# Replacing residues in an antibody Fv against FlgK

The target is the bacterial flagellar hook-associated protein FlgK.

Target sequence: MISSVNSTVSALQAYKTQMAVTSNNVANVNTEGFKKSKASLKEGNNGEVQVDVNRVNTPGHRYQELEDDKLVTKETSNVDLAEEFPQMMTTQHAYEANMKVLQAHDQILGTTLDILG

Starting heavy and light chains, each numbered sequentially: VH: DVQLVESGGGLVQPGGSRKLSCAASGFTFDNHPMHWVRQAPEMGLEWVAYISILGLWKYYGDTVKGRFTISRDNPKNTLFLQMTSLRSEDTAMYYCARERSFVPGAPDGMDYWGQGTSVTVSS VL: NIMLTQSPSSLAVSAGERVTMSCKSTQSLYYSNYGRTYLAWYQQKPGQSPKLLIYWASTRASGVPDRFTGSGSGTDFTLTINSVQPEDLAVYYCHQQYYGFTFGGGTKLEIK

Co-folded model of the target and the binder:
């Protein structure tokens, strides 16, 4: 019971971090030279969910532009919206699934307390 | 048996407001994301809005964004569409539709649709 | 936004004939993390609500006859009806759920 609740809470926190990373990537899809980040989830020693956030250094596309009558080389963001949006939907579904588990645990605890009262 | 029953349609003047309801039965309502989809007379289908299983995420089609609000009351198995600033272009049959599941690898289509409720926007 | 273009806009065939119709997307609908292609096909008979036929490009929905086959990947998709029946008179819509939720314009199937 308590171990399952702790695992659910840590999963919720991990999914919030994933959503924040995805949102930051999307917000910077047009930012010159931006390198996206990836939030990876793994199981810790006590069944908690741990989050690793790592920058992905894959280059964007290079192009040349005139600035002050000189050619300068610029680089696009490496964000691919086609990859970010399905990840965001998946993370949203997982977040709500864990919220339902937490709500069910809260109802069980409330019932137990009423019995003891 | 899965049932979705829309209500709340009718005639409304331009600039007016209308709230549509969709009553769900025969399934666990809060295990399914829900959609509103509309169809103008003699036209194709246009997706209107999406709501996640707990209502934490909502998405709208570009033509209704800012004017329509989707919501759900999970204890009452009811989906809503609040429409405001209605225009003649909003005249359509409005369907509610159930997304098949919310598991990893979804979405997997809208597998049950209601019969629709008609909204007519005219002076 | 992902746009879906269906062709032809309408066609007429005799019962028993094989029919194909096309749906083209402005970008790939394939998501490698789940190996899924987020394209669905719907049938709408006159005066009725739409009915799901195919999801994930090629998976038949429950209760859909074997004559309906979805195929394609990436950006190019086909719905095939191997032996058209009179009750298949309908408008057929493709729909994507990869980024947003977009319908194609529809293909109207008539039976001669």

All structures and outcomes here are computed, and none has been tested by experiment.

## Trial 1: light Tyr99Leu

Light Tyr99 rests against target Phe85. What happens with leucine in its place?

Prediction: The ranking hardly moves, and the starting design remains the incumbent, the best so far. Leucine also meets Phe85, suggesting that this contact needs no aromatic ring.

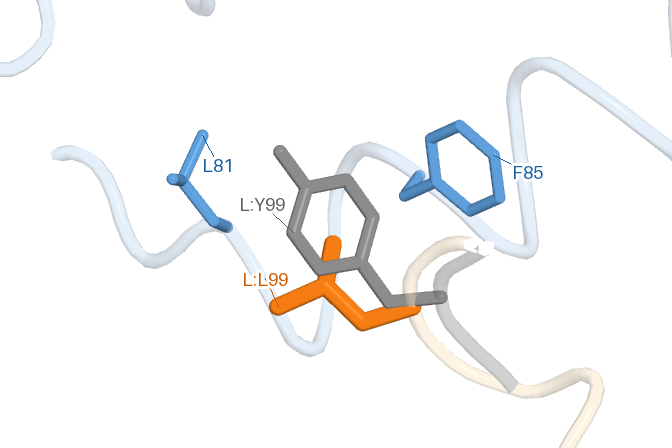
Light Tyr99Leu near target Leu81 and Phe85, with the old side chain gray, the new one orange and target residues blue. Only one of the repeated predictions is pictured each time, with dashes for its possible hydrogen bonds; the discussion ignores those that don't recur across predictions.

## Trial 2: heavy Trp57Ala + light Tyr31Met

Heavy Trp57 spans target Met19, Gln92, Tyr95 and Glu96, while light Tyr31 touches target Pro86 and hydrogen-bonds to Gln87. How do alanine and methionine compare?

Prediction: The variant is far less likely to bind, by the model. No reliable pose emerges. Losing tryptophan's broad surface is a plausible cause, though neither replacement is tested alone.

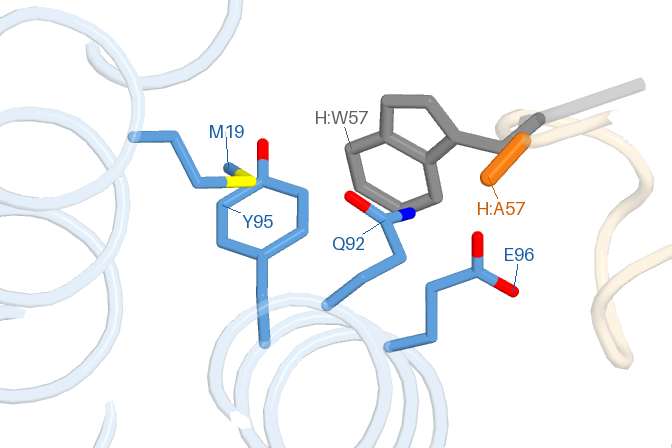
Heavy Trp57Ala with target Met19, Gln92, Tyr95 and Glu96.

## Trial 3: heavy Ser52Gly + heavy Phe102Tyr

Heavy Ser52 hydrogen-bonds to target Glu96, and heavy Phe102 lies against target Ala97. What if the first loses a hydroxyl and the second gains one?

Prediction: The pair is expected to hurt. Tyrosine keeps the Ala97 contact, but glycine only grazes Glu96, and heavy Leu54 shifts from target Lys100 to Met99. The missing serine bond may be the cost.

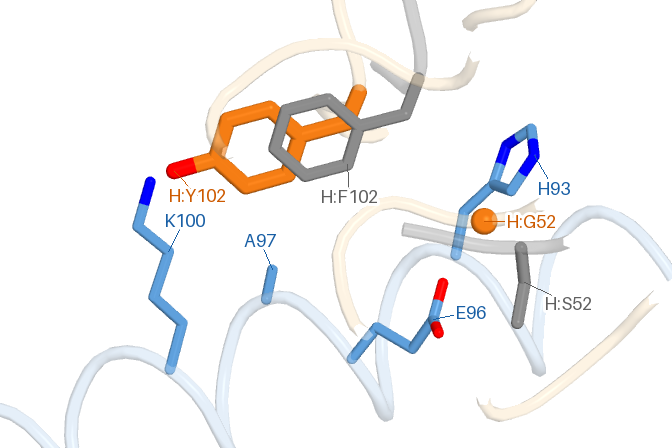
Heavy Phe102Tyr and Ser52Gly with target His93, Glu96, Ala97 and Lys100.

## Trial 4: heavy Ala106Val

Heavy Ala106 just brushes target His93. What does a branched side chain do here?

Prediction: The variant ranks higher and becomes the incumbent. Valine makes no lasting target contact, yet heavy Pro33 and Pro104 now meet His93, and heavy Gly105 forms a backbone hydrogen bond to target Thr90. Heavy Tyr50 loses its His93 bond, and heavy Phe102 leaves target Ala97. Valine probably acts indirectly, by reshaping its loop.

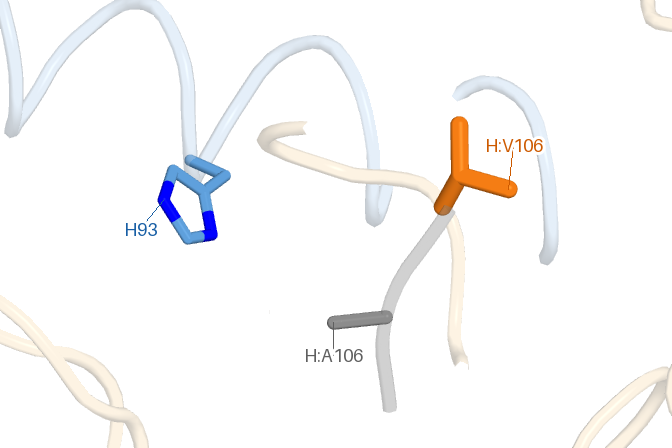
Heavy Ala106Val with target His93.

## Trial 5: heavy Trp57Lys + light Tyr31Ser

Heavy Trp57 still covers target Met19, Gln92, Tyr95 and Glu96, and light Tyr31 engages target Pro86 and Gln87. How do polar replacements fare?

Prediction: The predicted effect is strongly negative, and the complex cannot be placed with confidence. Flexible, charged lysine seems a poor substitute for a wide ring, but the light-chain replacement again clouds the cause.

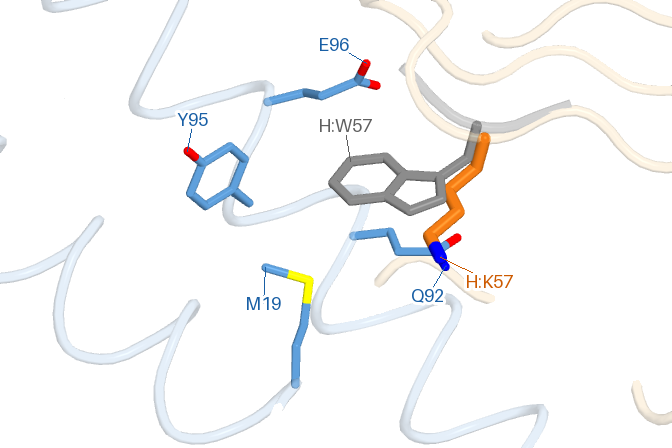
Heavy Trp57Lys, overlaid on the earlier design's pose, with target Met19, Gln92, Tyr95 and Glu96.

## Trial 6: heavy Asn31Asp

Heavy Asn31 hydrogen-bonds to target Lys100. Does a negative charge change things?

Prediction: The two designs rank about level, so asparagine stays. Aspartate forms a salt bridge with Lys100, while heavy Gly105 loses a backbone bond to target His93. The cost of stripping water from the charges may offset their attraction.

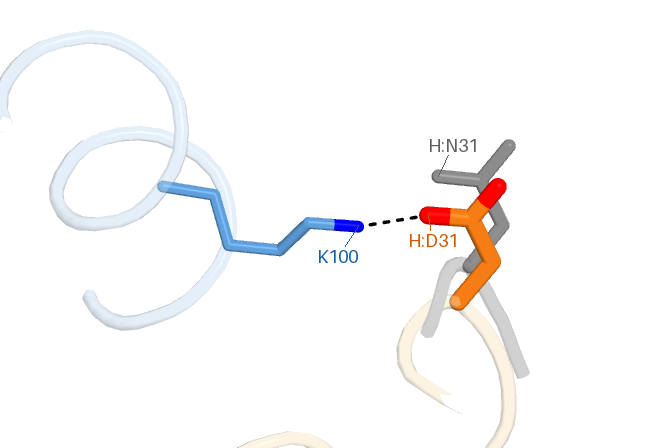
Heavy Asn31Asp with target Lys100.

## Trial 7: heavy Ser101Gly + light Tyr31Glu

Heavy Ser101 skims target His93, and light Tyr31 sits on target Pro86 while bonding to Gln87. What follows from glycine and glutamate?

Prediction: This design ranks lower. Glycine has no stable contact and glutamate scarcely reaches Pro86 or Gln87, although light Phe101 picks up target Met89. An acid near target Glu83 may be unfavorable, or glycine may loosen the heavy loop.

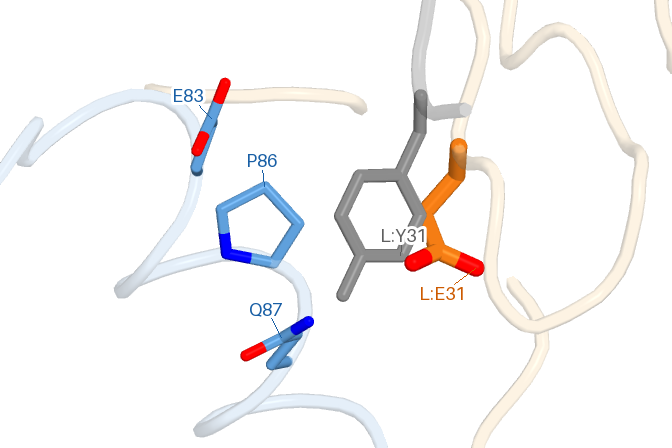
Light Tyr31Glu with target Glu83, Pro86 and Gln87.

## Trial 8: light Tyr38Val + light Gly100Met

Light Tyr38 and Gly100 make only glancing contact with target Pro86 and Phe85, respectively. What if one shrinks and the other grows?

Prediction: Little change is expected, and the incumbent stays. Neither new residue settles on the target. Heavy Phe102 replaces heavy Pro104 against target His93 and light Phe101 reaches target Met89, but hydrogen bonds to target His93 and Gln87 disappear. These shifts may cancel.

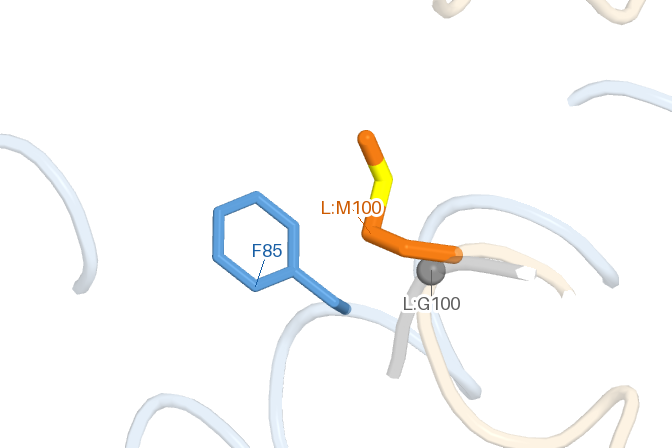
Light Gly100Met with target Phe85.

## Trial 9: heavy Asp30Glu + heavy Tyr50Asn

Heavy Asp30 holds target Lys100 through a salt bridge and a backbone hydrogen bond, and heavy Tyr50 leans on target Met89. How do a longer acid and a small amide perform?

Prediction: Binding is less likely, by the model. Glutamate keeps only the salt bridge, and asparagine hardly reaches Met89. Heavy Pro33 also leaves target His93, and heavy Gly55 loses its bond to target Glu96. Either change in length could spoil the fit.

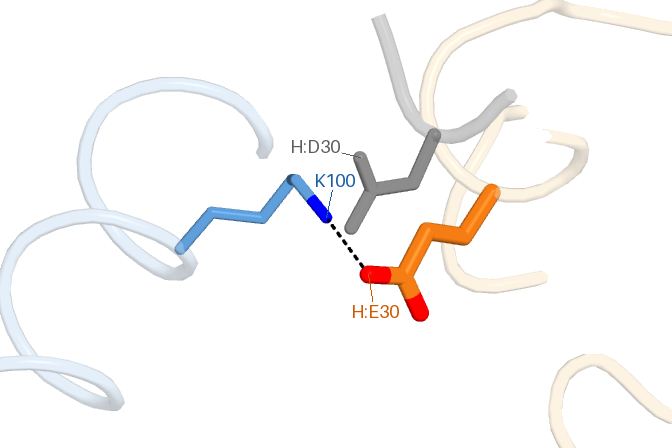
Heavy Asp30Glu with target Lys100.

## Trial 10: heavy Glu99Thr + light Gly100Trp

Heavy Glu99 has no persistent target contact, and light Gly100 only grazes target Phe85. What do threonine and tryptophan bring?

Prediction: The predicted effect is positive, and both replacements carry forward. Tryptophan lies against Phe85 and light Tyr38 meets target Pro86, while threonine stays off the target. Heavy Phe102 takes over at target His93 from heavy Pro104 and Gly105, and heavy Tyr59 leaves target Met89. Aromatic packing plausibly helps, though removing the charge may also matter.

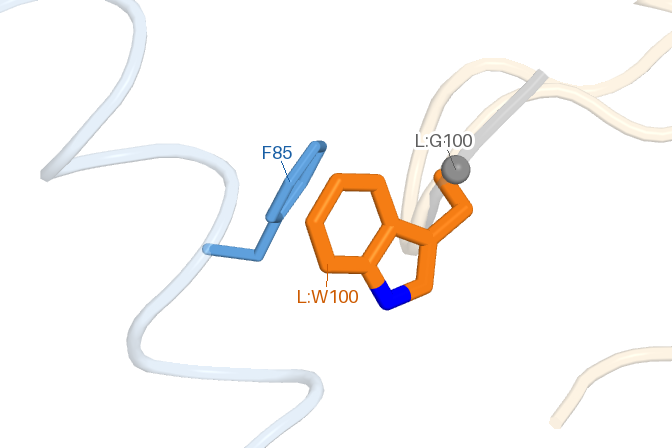
Light Gly100Trp with target Phe85.

## Trial 11: heavy Tyr59Asp + light Tyr31Phe

Heavy Tyr59 hydrogen-bonds to target Gln92, and light Tyr31 rests on target Pro86. What comes of replacing both tyrosines?

Prediction: Together they are expected to hurt. Phenylalanine covers target Pro86 and Gln87, but aspartate loses the Gln92 bond. Despite new contacts elsewhere, heavy Gly55 and Leu56 give up backbone bonds to target Glu96, suggesting that the aspartate disturbs their loop.

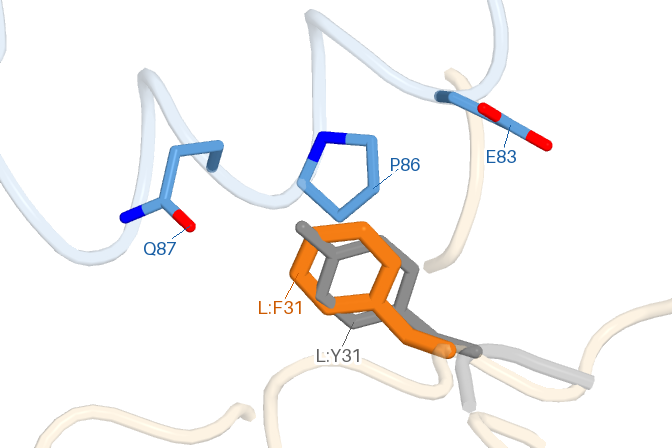
Light Tyr31Phe with target Glu83, Pro86 and Gln87.

## Trial 12: heavy Phe102Ser

Heavy Phe102 now sits against target His93. How much does its ring matter?

Prediction: The ranking is essentially unchanged, and serine is not adopted. It makes no steady contact, and light Tyr38 leaves target Pro86. Heavy Pro104 returns to His93 and light Tyr98 bonds to the backbone of target Ala82, which may compensate.

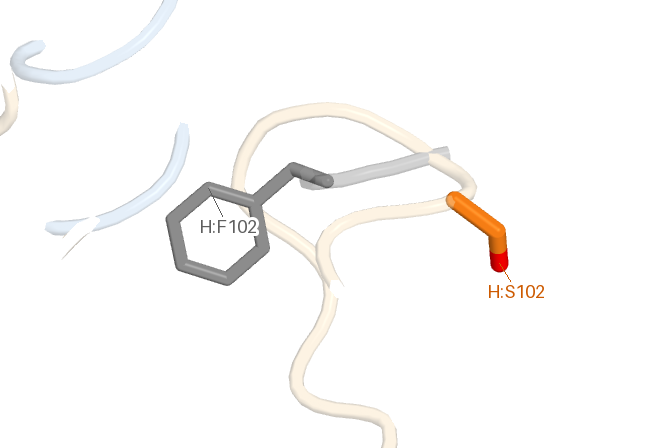
Heavy Phe102Ser, with the old binder overlaid on the new pose.

## Trial 13: heavy Leu54His

Heavy Leu54 nestles against target Glu96 and Lys100, with a backbone bond to Glu96. How does histidine fit?

Prediction: It ranks below the incumbent. Histidine keeps those contacts, but heavy Asp30 loses its backbone bond to Lys100. Leucine may better suit the hydrocarbon stems of these charged target residues.

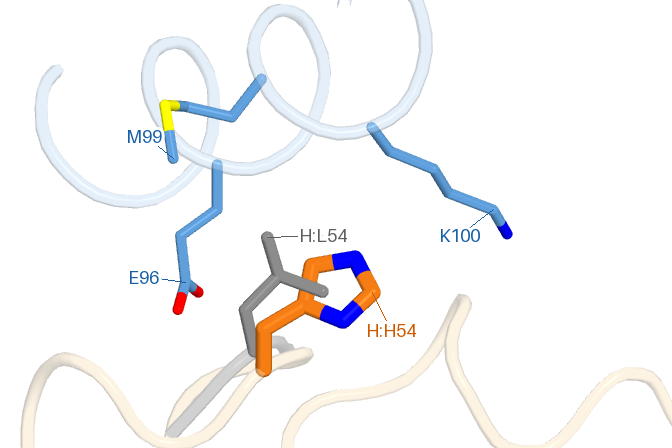
Heavy Leu54His with target Glu96, Met99 and Lys100.

## Trial 14: heavy Ile53Leu

Heavy Ile53 touches target His93 and Glu96, bonding to the latter through its backbone. Does moving the side chain's branch matter?

Prediction: The predicted effect is neutral, so isoleucine remains. Leucine preserves these interactions and adds target Ala97, suggesting that either shape fits.

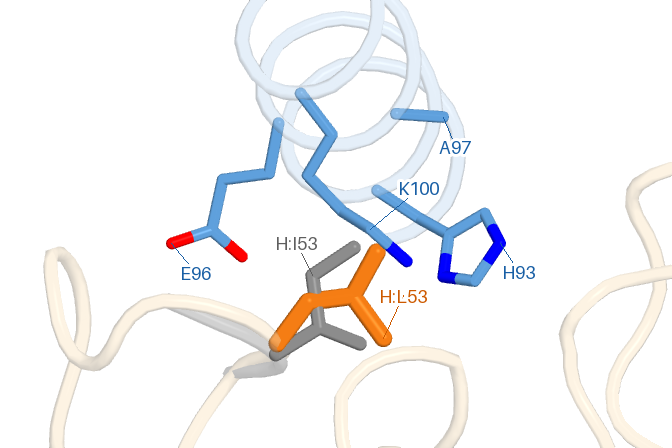
Heavy Ile53Leu with target His93, Glu96, Ala97 and Lys100.

## Trial 15: heavy Phe102Leu

Heavy Phe102 contacts target His93 in the incumbent. What about a nonpolar residue without a ring?

Prediction: The variant is about as likely to bind, by the model, and phenylalanine stays. Leucine finds no stable partner, and light Tyr38 slips off target Pro86. Both lost contacts appear dispensable.

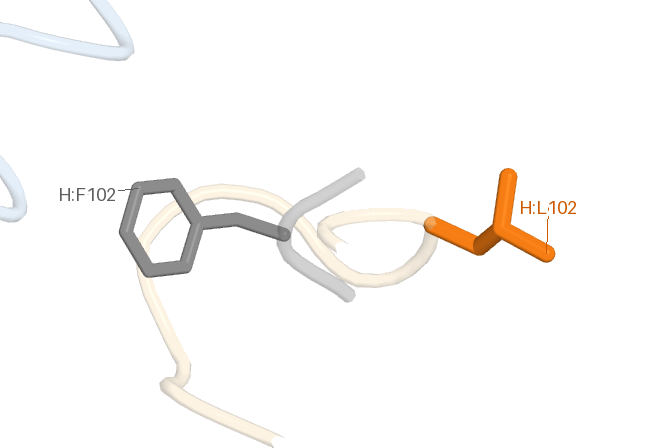
Heavy Phe102Leu, with the old binder overlaid on the new pose.

## Trial 16: heavy Leu56Lys + heavy Gly105Tyr

Heavy Leu56 lies along target Tyr95 and Glu96, with a backbone bond to Glu96, and heavy Gly105 has one to target Thr90. What do lysine and tyrosine change?

Prediction: The pair ranks alongside the incumbent and is not kept. Both backbone bonds survive. Lysine packs only against Tyr95, while tyrosine spreads over target Met89, Thr90 and His93. Packing lost here and at heavy Phe102 and light Tyr38 may offset that gain.

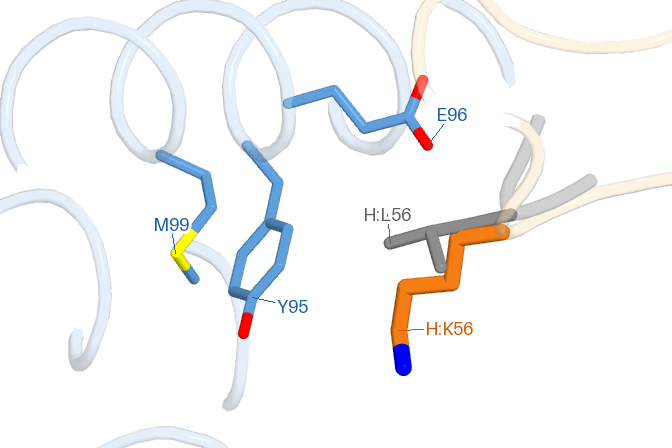
Heavy Leu56Lys with target Tyr95, Glu96 and Met99.

## Trial 17: light Tyr31Val + light Tyr98Thr

Light Tyr31 and Tyr98 both touch target Pro86, and Tyr98 also meets target Ala82. How do smaller, branched residues fare?

Prediction: The pair is expected to help and joins the incumbent. Valine contacts target Glu83 and Pro86, and threonine keeps Ala82. Light Ser32 and Asn33 gain hydrogen bonds to Glu83, while some contacts with target Thr90 and His93 lapse. Less bulk may let the light loop settle around Glu83, though neither replacement is isolated.

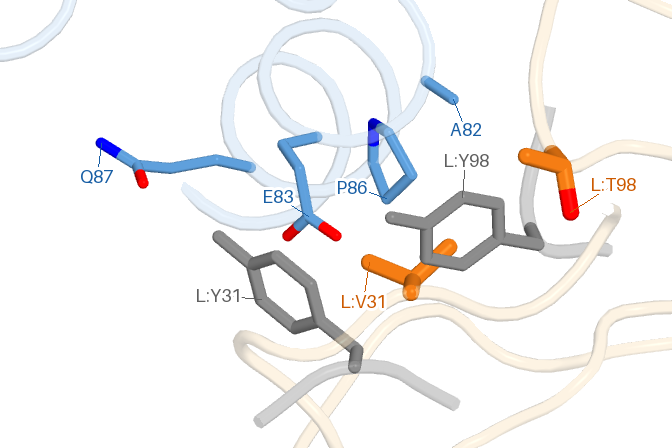
Light Tyr98Thr and Tyr31Val with target Ala82, Glu83, Pro86 and Gln87.

## The resulting design

The best design comes from trial 17 and combines heavy Ala106Val + heavy Glu99Thr + light Gly100Trp + light Tyr31Val + light Tyr98Thr. It ranks far higher than the start, with a confidently predicted interface.

Final sequences: VH: DVQLVESGGGLVQPGGSRKLSCAASGFTFDNHPMHWVRQAPEMGLEWVAYISILGLWKYYGDTVKGRFTISRDNPKNTLFLQMTSLRSEDTAMYYCARTRSFVPGVPDGMDYWGQGTSVTVSS VL: NIMLTQSPSSLAVSAGERVTMSCKSTQSLYVSNYGRTYLAWYQQKPGQSPKLLIYWASTRASGVPDRFTGSGSGTDFTLTINSVQPEDLAVYYCHQQTYWFTFGGGTKLEIK

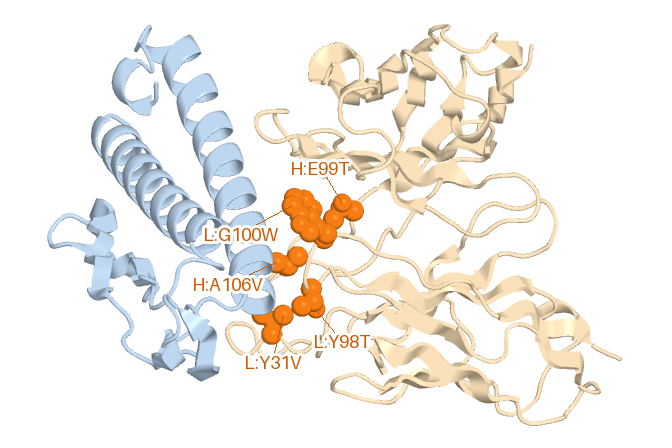
The final complex, with the target pale blue, the binder pale orange and side chains that differ from the start as orange spheres.

## What FlgK wants from a binder

The predictions favor a heavy loop that surrounds target Glu96, using the hydroxyl of heavy Ser52 and the backbone of heavy residues 53 to 56. They favor aliphatic side chains at heavy 53 and 54, and the broad ring of heavy Trp57. Heavy Asp30 and Asn31 supply polar partners for target Lys100, while heavy Tyr50 and Tyr59 cover target Met89 and Gln92.

On the light chain, the favored combination places tryptophan at 100 against target Phe85 and small branched residues at 31 and 98, with light Ser32 and Asn33 bonding to target Glu83. Valine at heavy 106 appears to help indirectly, and heavy 102 tolerates serine or leucine.

The predictions disfavor histidine at heavy 54 and, most strongly, the pairs that remove heavy Trp57. Trimming heavy Ser52 or Tyr50, lengthening heavy Asp30, and placing acids at heavy 59 or light 31 also warrant caution, though that evidence comes only from paired replacements.